Side-chain substitutions in a minibinder against a Pedobacter thioredoxin-like protein

The site on this thioredoxin-like fold domain-containing protein from Pedobacter sp. posed a problem of mixed chemistry. Leucines, aromatic rings and prolines offered nonpolar surface, but lay among lysines, aspartates and amides. A binder had to cover the former while leaving the latter with water or suitable partners.

Target sequence: MSLKSQLKKFKYNSDLFNQALKNQPRYALPDDLMPIVLGNPEAKTTITMVSNPFCGPCAKTHQVLDQWLKTRDDVKIKIVFTTTDQDGDENTKISRHVSALSLLNDAELLGKALNDWYKQGDKKYEEWAGRYPVEYNANFAAVTARQKEWLKMAEITHTPTLFVNGYKLPDPYQLEDIKHLLT

Starting sequence of the 68-residue minibinder: DDDFDDFDEEFDEFFDFDDGDVTRELREFVRRYMRWIRRQPRRQRRILLRQFRREFREFIRLFREERR

Backbone model:
């Protein structure tokens, strides 16, 4: 076995990862907060991403997760956007728009809309919204208000913040490190 | 002294052997992991450190066998 393979086996030891993970705070994201859901809804492993729609690292993380979903069906992705929950806030507009898209029950459309959003260089809401029209409903404001409360309770201080089965990803691990640890 | 001092000595002894890119990557991972353990509640630190040392010693054993 090569030295690089031995190092990989040490770094990505499932017992080390699982011990580290279960030692983290757990903030399960309830389904009644209407998170954005991608991947296999029946998967036993849930990865939660707290995302800022304008954040470059968030776009890169989404790209990694999207690539995973093309080759595996054992994960479910939950996304919650950071928001001020104020009508003039761009994060709030996008969060409510994506929530409206998720209610159309078209997983392919939802995935495409999110990929197109993150791929934009300029991230222009009006142009993107024209390609993915929805009718705004006042109930979406109540959804983003409850999501904001969860974000405060979970003590989110940066984006992206990742969780595995509700446990915050421990600092030694990055998303790419755990690709083969999720069983 | 405590279990952290014992591990720091083990760590330094292994890395005196310097093995290029693999050693540098391992050193960075161990430093990151130890920094994370030091921030955990005192009870968990002891448990996490013992498990990490066990796996690190197994890696050292396999690494030394490969070079014989």
């Amino acid at each position: 076995m090569s030295l690089k393979s031995q190092l990989k086996k040490f770094k990505y030891n499932s017992d080390l990862f699982n011990q580290a993970l279960k030692n983290q705070p757990r903030y399960a994201l309830p389904d009644d907060l209407m998170p954005i859901v991608l991947g296999n809804p029946e998967a036993k492993t849930t990865i939660t991403m707290v995302s800022n729609p304008f954040c470059g690292p968030c776009a890169k993380t989404h790209q990694v997760l999207d690539q995973w979903l093309k080759t595996r069906d054992d994960v479910k992705i939950k996304i919650v956007f950071t928001t001020t929950d104020q009508d003039g806030d761009e994060n709030t507009k996008i969060s409510r728009h994506v929530s409206a898209l998720s209610l159309l029950n078209d997983a392919e459309l939802l995935g495409k809309a999110l990929n197109d959003w993150y791929k934009q260089g300029d991230k222009k809401y009006e142009e993107w919204a024209g390609r993915y029209p929805v009718e705004y409903n006042a109930n979406f404001a109540a959804v983003t208000a409850r999501q904001k409360e969860w974000l405060k309770m979970a003590e989110i201080t940066h984006t992206p913040t990742l969780f595995v089965n509700g446990y915050k990803l421990p600092d030694p691990y990055q998303l790419e490190d755990i690709k083969h640890l999720l069983t | 002294d405590d279990d952290f001092d014992d591990f720091d000595e083990e760590f330094d002894e292994f890395f005196d052997f310097d093995d290029g890119d693999v050693t540098r990557e391992l050193r960075e991972f161990v430093r990151r992991y130890m920094r994370w353990i030091r921030r955990q509640p005192r009870r968990q630190r002891r448990i996490l450190l013992r498990q990490f040392r066990r796996e690190f010693r197994e890696f050292i054993r396999l690494f030394r066998e490969e070079r014989r």

The binder met the site mainly through its second and third helices. Each trial introduced substitutions into the parent sequence, meaning the best binder up to that point, and was judged against it. All structures and binding effects, however plausible, were computed and not measured.

Trial 1 made the substitution E66Q in the third helix, where the glutamate only grazed target Met1 and Gln6. The change was predicted to be harmless, and the parent sequence stood. The glutamine formed hydrogen bonds to Gln6 and the backbone of Met1, but such bonds may merely have replaced those made to water.

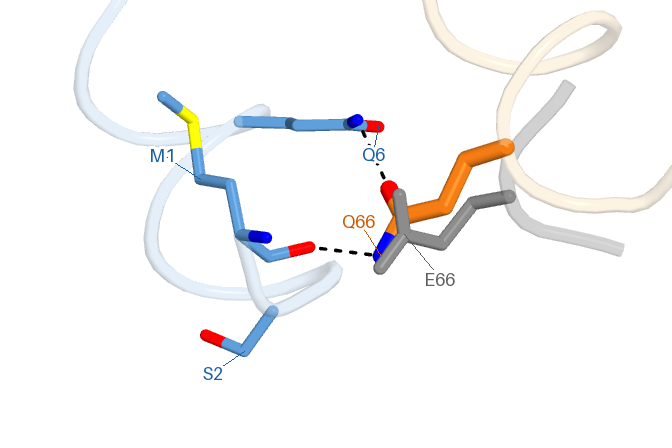
E66Q beside target Met1, Ser2 and Gln6, with the old side chain in gray, the new one in orange and target residues in blue. Each close-up shows one of several predicted models, with close polar atoms joined by dashes; the description keeps to bonds found in a majority of the models.

Trial 2 combined Y33N and R67G. Tyr33, in the second helix, lay against target Pro172 and Tyr173 and hydrogen-bonded to the backbone of Leu16, whereas Arg67, near the binder's end, scarcely reached target Leu3. The pair was predicted to impair binding and was discarded. The complex could not be modelled with confidence, leaving the new contacts unknown. Loss of the aromatic ring was a plausible cause, although the glycine could also have loosened the helix end.

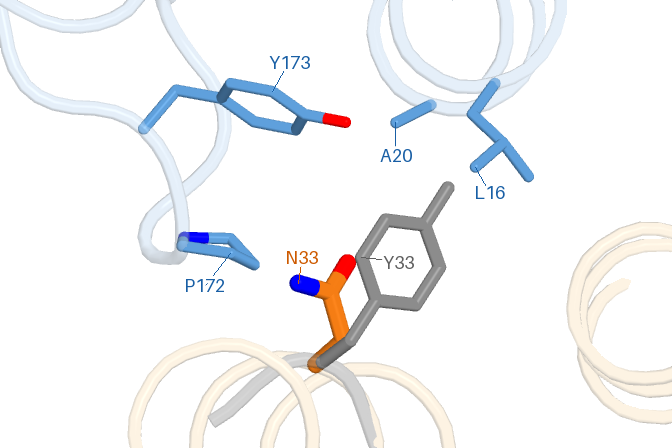
Y33N with target Leu16, Ala20, Pro172 and Tyr173.

In trial 3, D19S altered a loop aspartate that had no persistent target contact, and L62M replaced a third-helix leucine that brushed target Gln6. Together they were predicted to be harmless, and neither was kept. The serine likewise stayed clear of the target and the methionine remained marginal, so the interface presumably registered little difference.

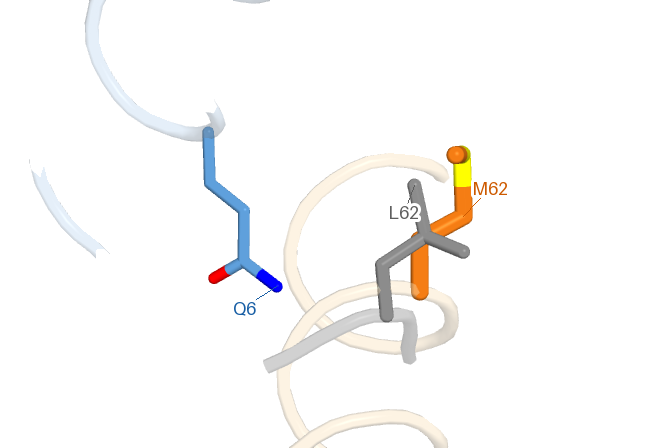
L62M next to target Gln6.

Trial 4 tested L62E, again at the leucine on the fringe of target Gln6. This substitution was predicted to improve binding, and it entered the parent sequence. The glutamate only lightly touched target Gln6 and Lys9, while binder Phe63 and Glu66 gained contact with Gln6 and some second-helix contacts lapsed. A carboxylate probably suited this polar, lysine-bearing edge better than leucine or methionine, though no salt bridge from it appeared.

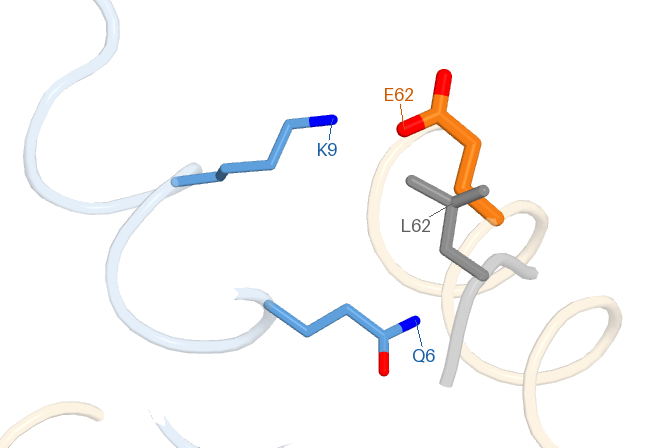
L62E with target Gln6 and Lys9.

Trial 5 introduced W36Y in the second helix. The tryptophan spanned target Ala20, Asn23, Pro170, Asp171 and Pro172, and hydrogen-bonded to Gln24. Predicted binding was essentially unchanged, so tryptophan stayed. The tyrosine no longer covered Asp171, but hydrogen-bonded to Asn23, Gln24 and the backbone of Ala20, which may have offset its smaller ring in this parent.

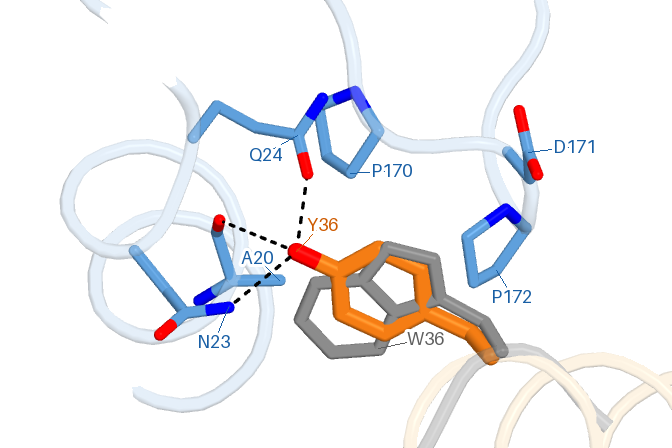
W36Y among target Ala20, Asn23, Gln24, Pro170, Asp171 and Pro172.

Trial 6 paired V30Y with R67N. Val30, in the second helix, touched target Phe10, and Arg67 now rested on target Leu3 and hydrogen-bonded to Gln6. The combination was predicted to be helpful, and both substitutions were carried forward. Tyr30 made no lasting target contact, while Asn67 kept the bond to Gln6. Elsewhere, binder Val22, Leu26 and Phe29 gained contact with target Lys8, Lys11 and Leu16, respectively. The second helix may have settled differently, or removing a positive charge near a lysine-rich helix may have helped, but the two effects could not be separated.

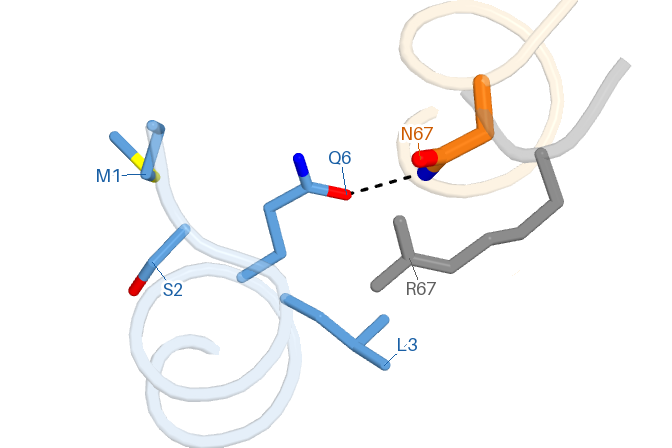
R67N near target Met1, Ser2, Leu3 and Gln6.

In trial 7, E25D shortened a second-helix side chain that formed a salt bridge with target Lys11. The prediction was neutral, and the parent sequence was retained. Aspartate preserved the bridge, suggesting that the flexible lysine could accommodate either length of acid.

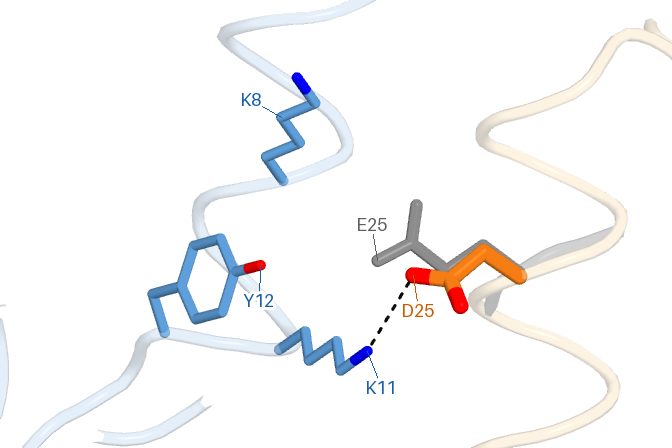
E25D with target Lys8, Lys11 and Tyr12.

Trial 8 made V22I, earlier in the same helix, where valine nestled against target Lys4, Leu7 and Lys8. The added methyl group was predicted to be harmless and was not adopted. Isoleucine met the same residues, so valine probably already covered the nonpolar surface within reach.

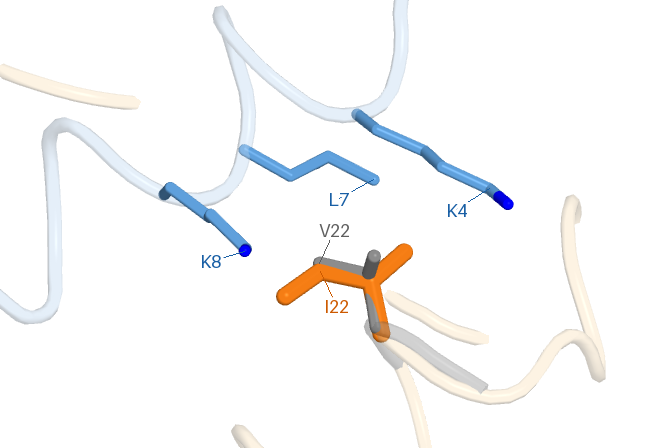
V22I against target Lys4, Leu7 and Lys8.

Trial 9 brought together Q51L and F63Y in the third helix. Gln51 lay against target Gln19, and Phe63 against target Leu3, Gln6 and Leu7. This pair was predicted to be strongly harmful and was rejected. Leu51 touched target Leu16 as well as Gln19, but Tyr63 retained only Leu3. The new hydroxyl may have displaced the ring from the leucines, although this trial could not apportion the loss.

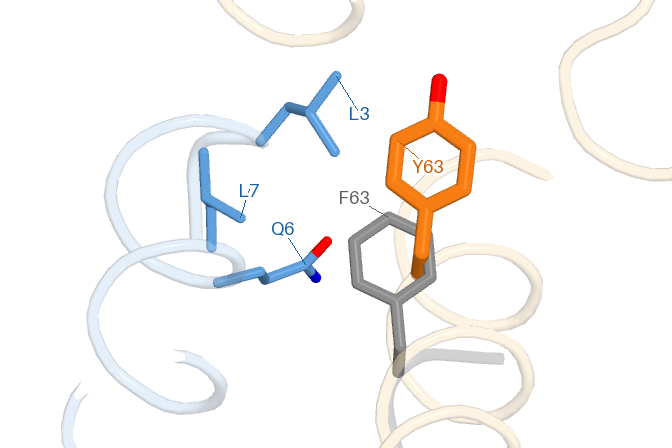
F63Y with target Leu3, Gln6 and Leu7.

Trial 10 examined E55N in the third helix. The glutamate hydrogen-bonded to target Asn13 and touched Leu16, but sat close to the negative charge of target Asp15. An improvement in binding was predicted, and the variant became the parent sequence. Asparagine kept the Leu16 contact and hydrogen-bonded to target Gln19 instead. The likely benefit was relief of charge repulsion by a side chain that could still form hydrogen bonds.

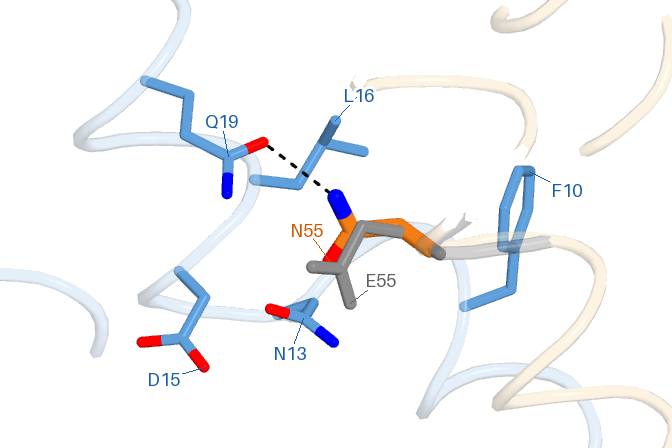
E55N among target Phe10, Asn13, Asp15, Leu16 and Gln19.

Trial 11 applied Q51L alone, replacing the glutamine that rested on target Gln19. It was predicted to impair binding severely and was set aside. Leucine still touched Gln19, but the hydrogen bond from binder Asn55 to that residue disappeared. A nonpolar neighbor may have disturbed this cluster of amides, or hindered its hydration, which would also fit trial 9.

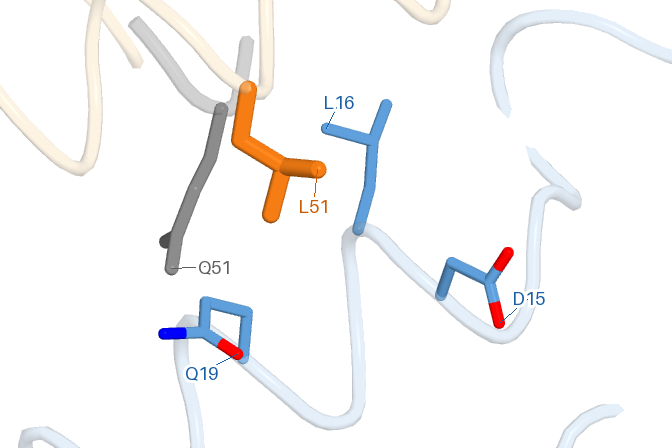
Q51L beside target Asp15, Leu16 and Gln19.

Trial 12 joined Y33M to E66Q. In this parent, Tyr33 covered target Leu16 and Pro172, and Glu66 formed a salt bridge with target Lys9. The prediction was a large loss of binding, so neither was retained. Met33 reached Leu16, Pro172 and target Tyr173, while Gln66 exchanged the salt bridge for a hydrogen bond to target Gln6. Either the missing ring or the missing charge could have mattered, since the parent of trial 1 had had no such bridge to lose.

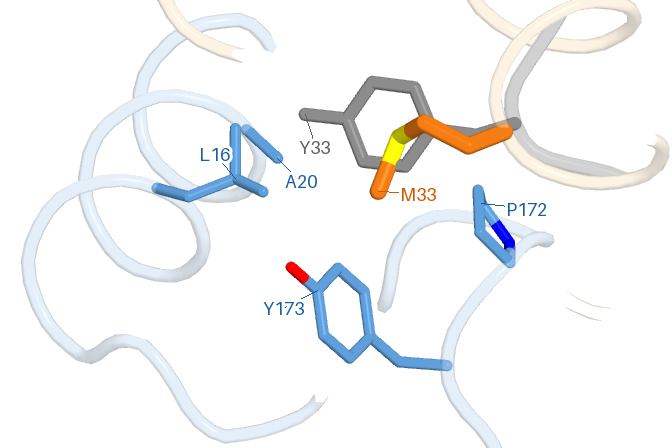
Y33M with target Leu16, Ala20, Pro172 and Tyr173.

Trial 13 returned to W36Y, with the tryptophan lying across target Ala20 and Pro170 to Pro172 and bonded to Gln24. This time the substitution was predicted to be very harmful, and it was dropped. Tyrosine made the same contacts as in trial 5, so these did not explain the difference. Farther away, binder Phe17, Val22 and Glu25 lost their packing against target Leu3, Lys8 and Lys11. Tolerance of the smaller ring evidently depended on the rest of the binder.

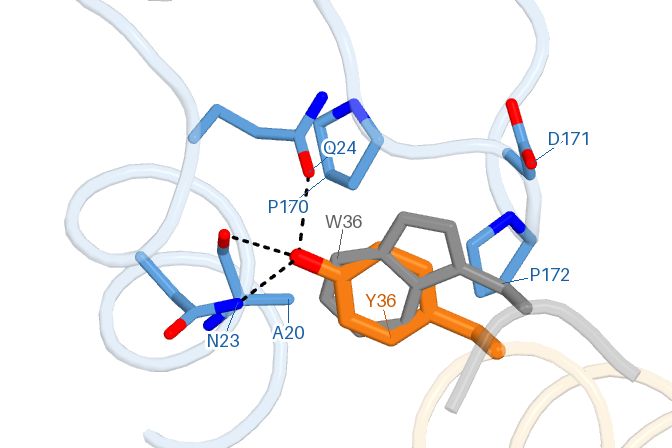
W36Y with target Ala20, Asn23, Gln24 and Pro170 to Pro172.

Trial 14 combined L26A and Y33M in the second helix, where Leu26 leaned on target Leu7 and Lys11, and Tyr33 on target Leu16 and Pro172. Predicted binding was greatly impaired, and the parent sequence stood. Ala26 hardly reached Leu7, and Met33 again extended to target Tyr173. Both substitutions reduced side-chain bulk, and either could have loosened the fit.

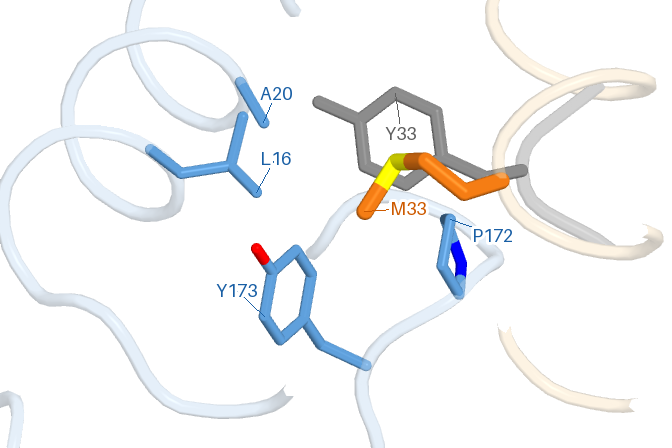
Y33M facing target Leu16, Ala20, Pro172 and Tyr173.

Trial 15 isolated F63Y, at the ring that sat against target Leu3, Gln6 and Leu7. The added hydroxyl was predicted to do substantial harm and was not kept. Tyrosine held Leu3 and Gln6 but lost Leu7, as it had in trial 9. This repeated loss suggested that the space between the target leucines favored a wholly nonpolar ring.

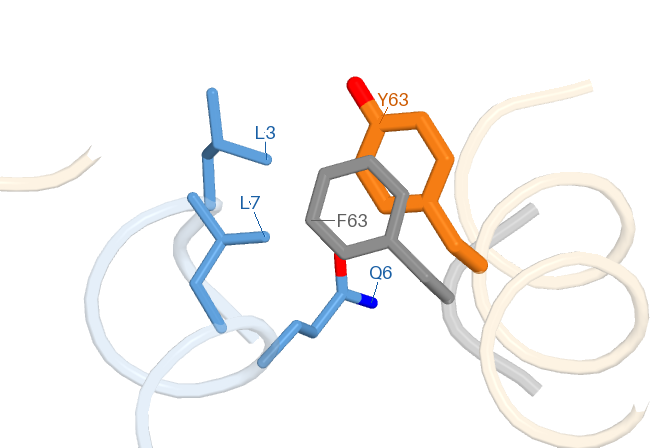
F63Y against target Leu3, Gln6 and Leu7.

Trial 16 tested L26A by itself, truncating the leucine that met target Leu7 and Lys11. The substitution was predicted to impair binding sharply and was rejected. Alanine maintained no contact with the target, and neighboring binder Glu25 lost its packing on Lys11 and its hydrogen bond to target Tyr12. The leucine had probably supplied the reach needed to cover Leu7 and the hydrocarbon stem of Lys11.

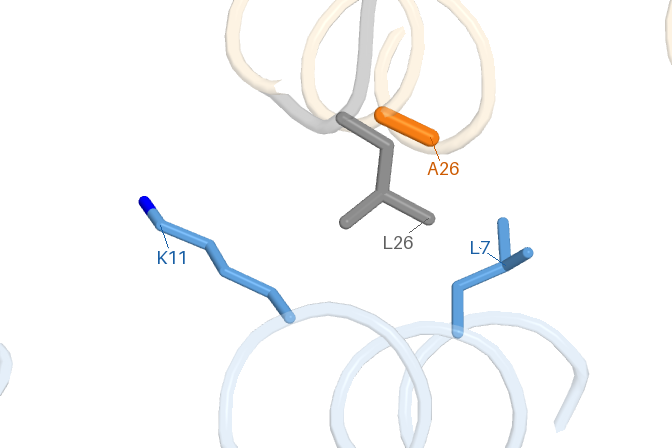
L26A with target Leu7 and Lys11.

Trial 17 made Y33M alone, at the tyrosine lying on target Leu16 and Pro172. It was predicted to be markedly harmful, leaving the parent sequence unchanged, and could by itself have accounted for trials 12 and 14. Methionine kept both contacts and added target Tyr173, so local contacts did not explain the loss. A flat, rigid ring may have fitted against the proline better than a flexible chain, a reading also consistent with the asparagine of trial 2.

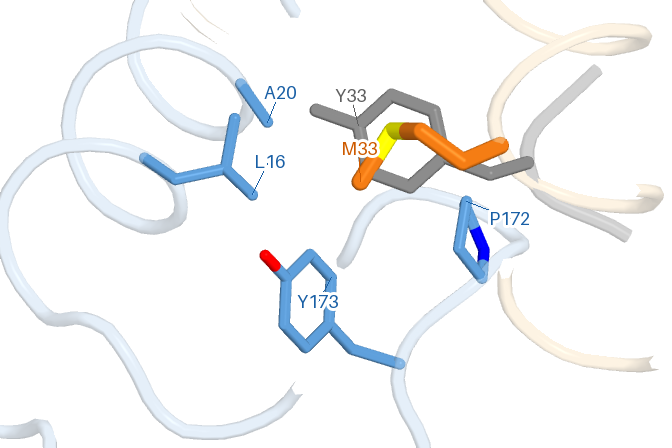
Y33M near target Leu16, Ala20, Pro172 and Tyr173.

The best design overall was the product of trial 10, carrying V30Y, E55N, L62E and R67N. It was predicted to bind far better than the starting design, and its interface was modelled with confidence.

Final sequence: DDDFDDFDEEFDEFFDFDDGDVTRELREFYRRYMRWIRRQPRRQRRILLRQFRRNFREFIREFREENR

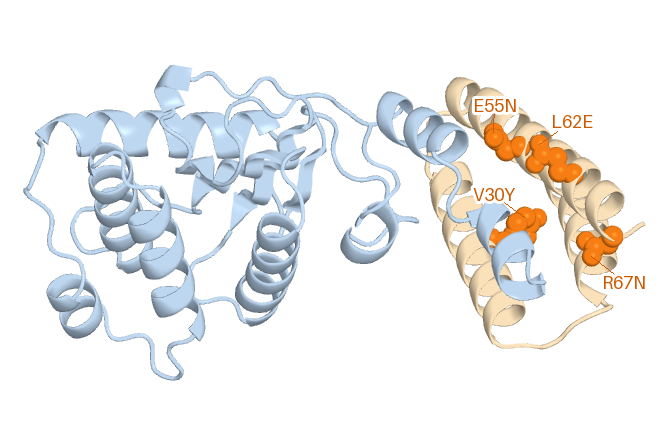
The whole final complex, with the target in pale blue, the binder in pale orange and side chains that differ from the start as orange spheres.

Taken together, the predictions favored a binder with a bulky, largely aromatic core. They called for leucine at position 26 against target Leu7 and Lys11, tyrosine at 33 against Leu16 and Pro172, and phenylalanine at 63 against Leu3 and Leu7. Tryptophan was the safer choice at 36, over the target's proline-containing loop. Binder Phe29, Phe52, Phe56 and Phe59 surrounded target Phe10 in the model, but were never varied. Position 22 accepted either valine or isoleucine.

Around this core, the predictions favored polar side chains matched to the local charge. Either acid served at binder position 25 opposite target Lys11, glutamate suited 62 near Lys9, and neutral amides suited 51 and 55 near Gln19 and Asp15. Tyr30 and Asn67 were supported only as a pair. The changes to avoid were shrinking Leu26, removing the ring at 33, adding a hydroxyl at 63, placing leucine at 51 and setting a negative charge beside target Asp15.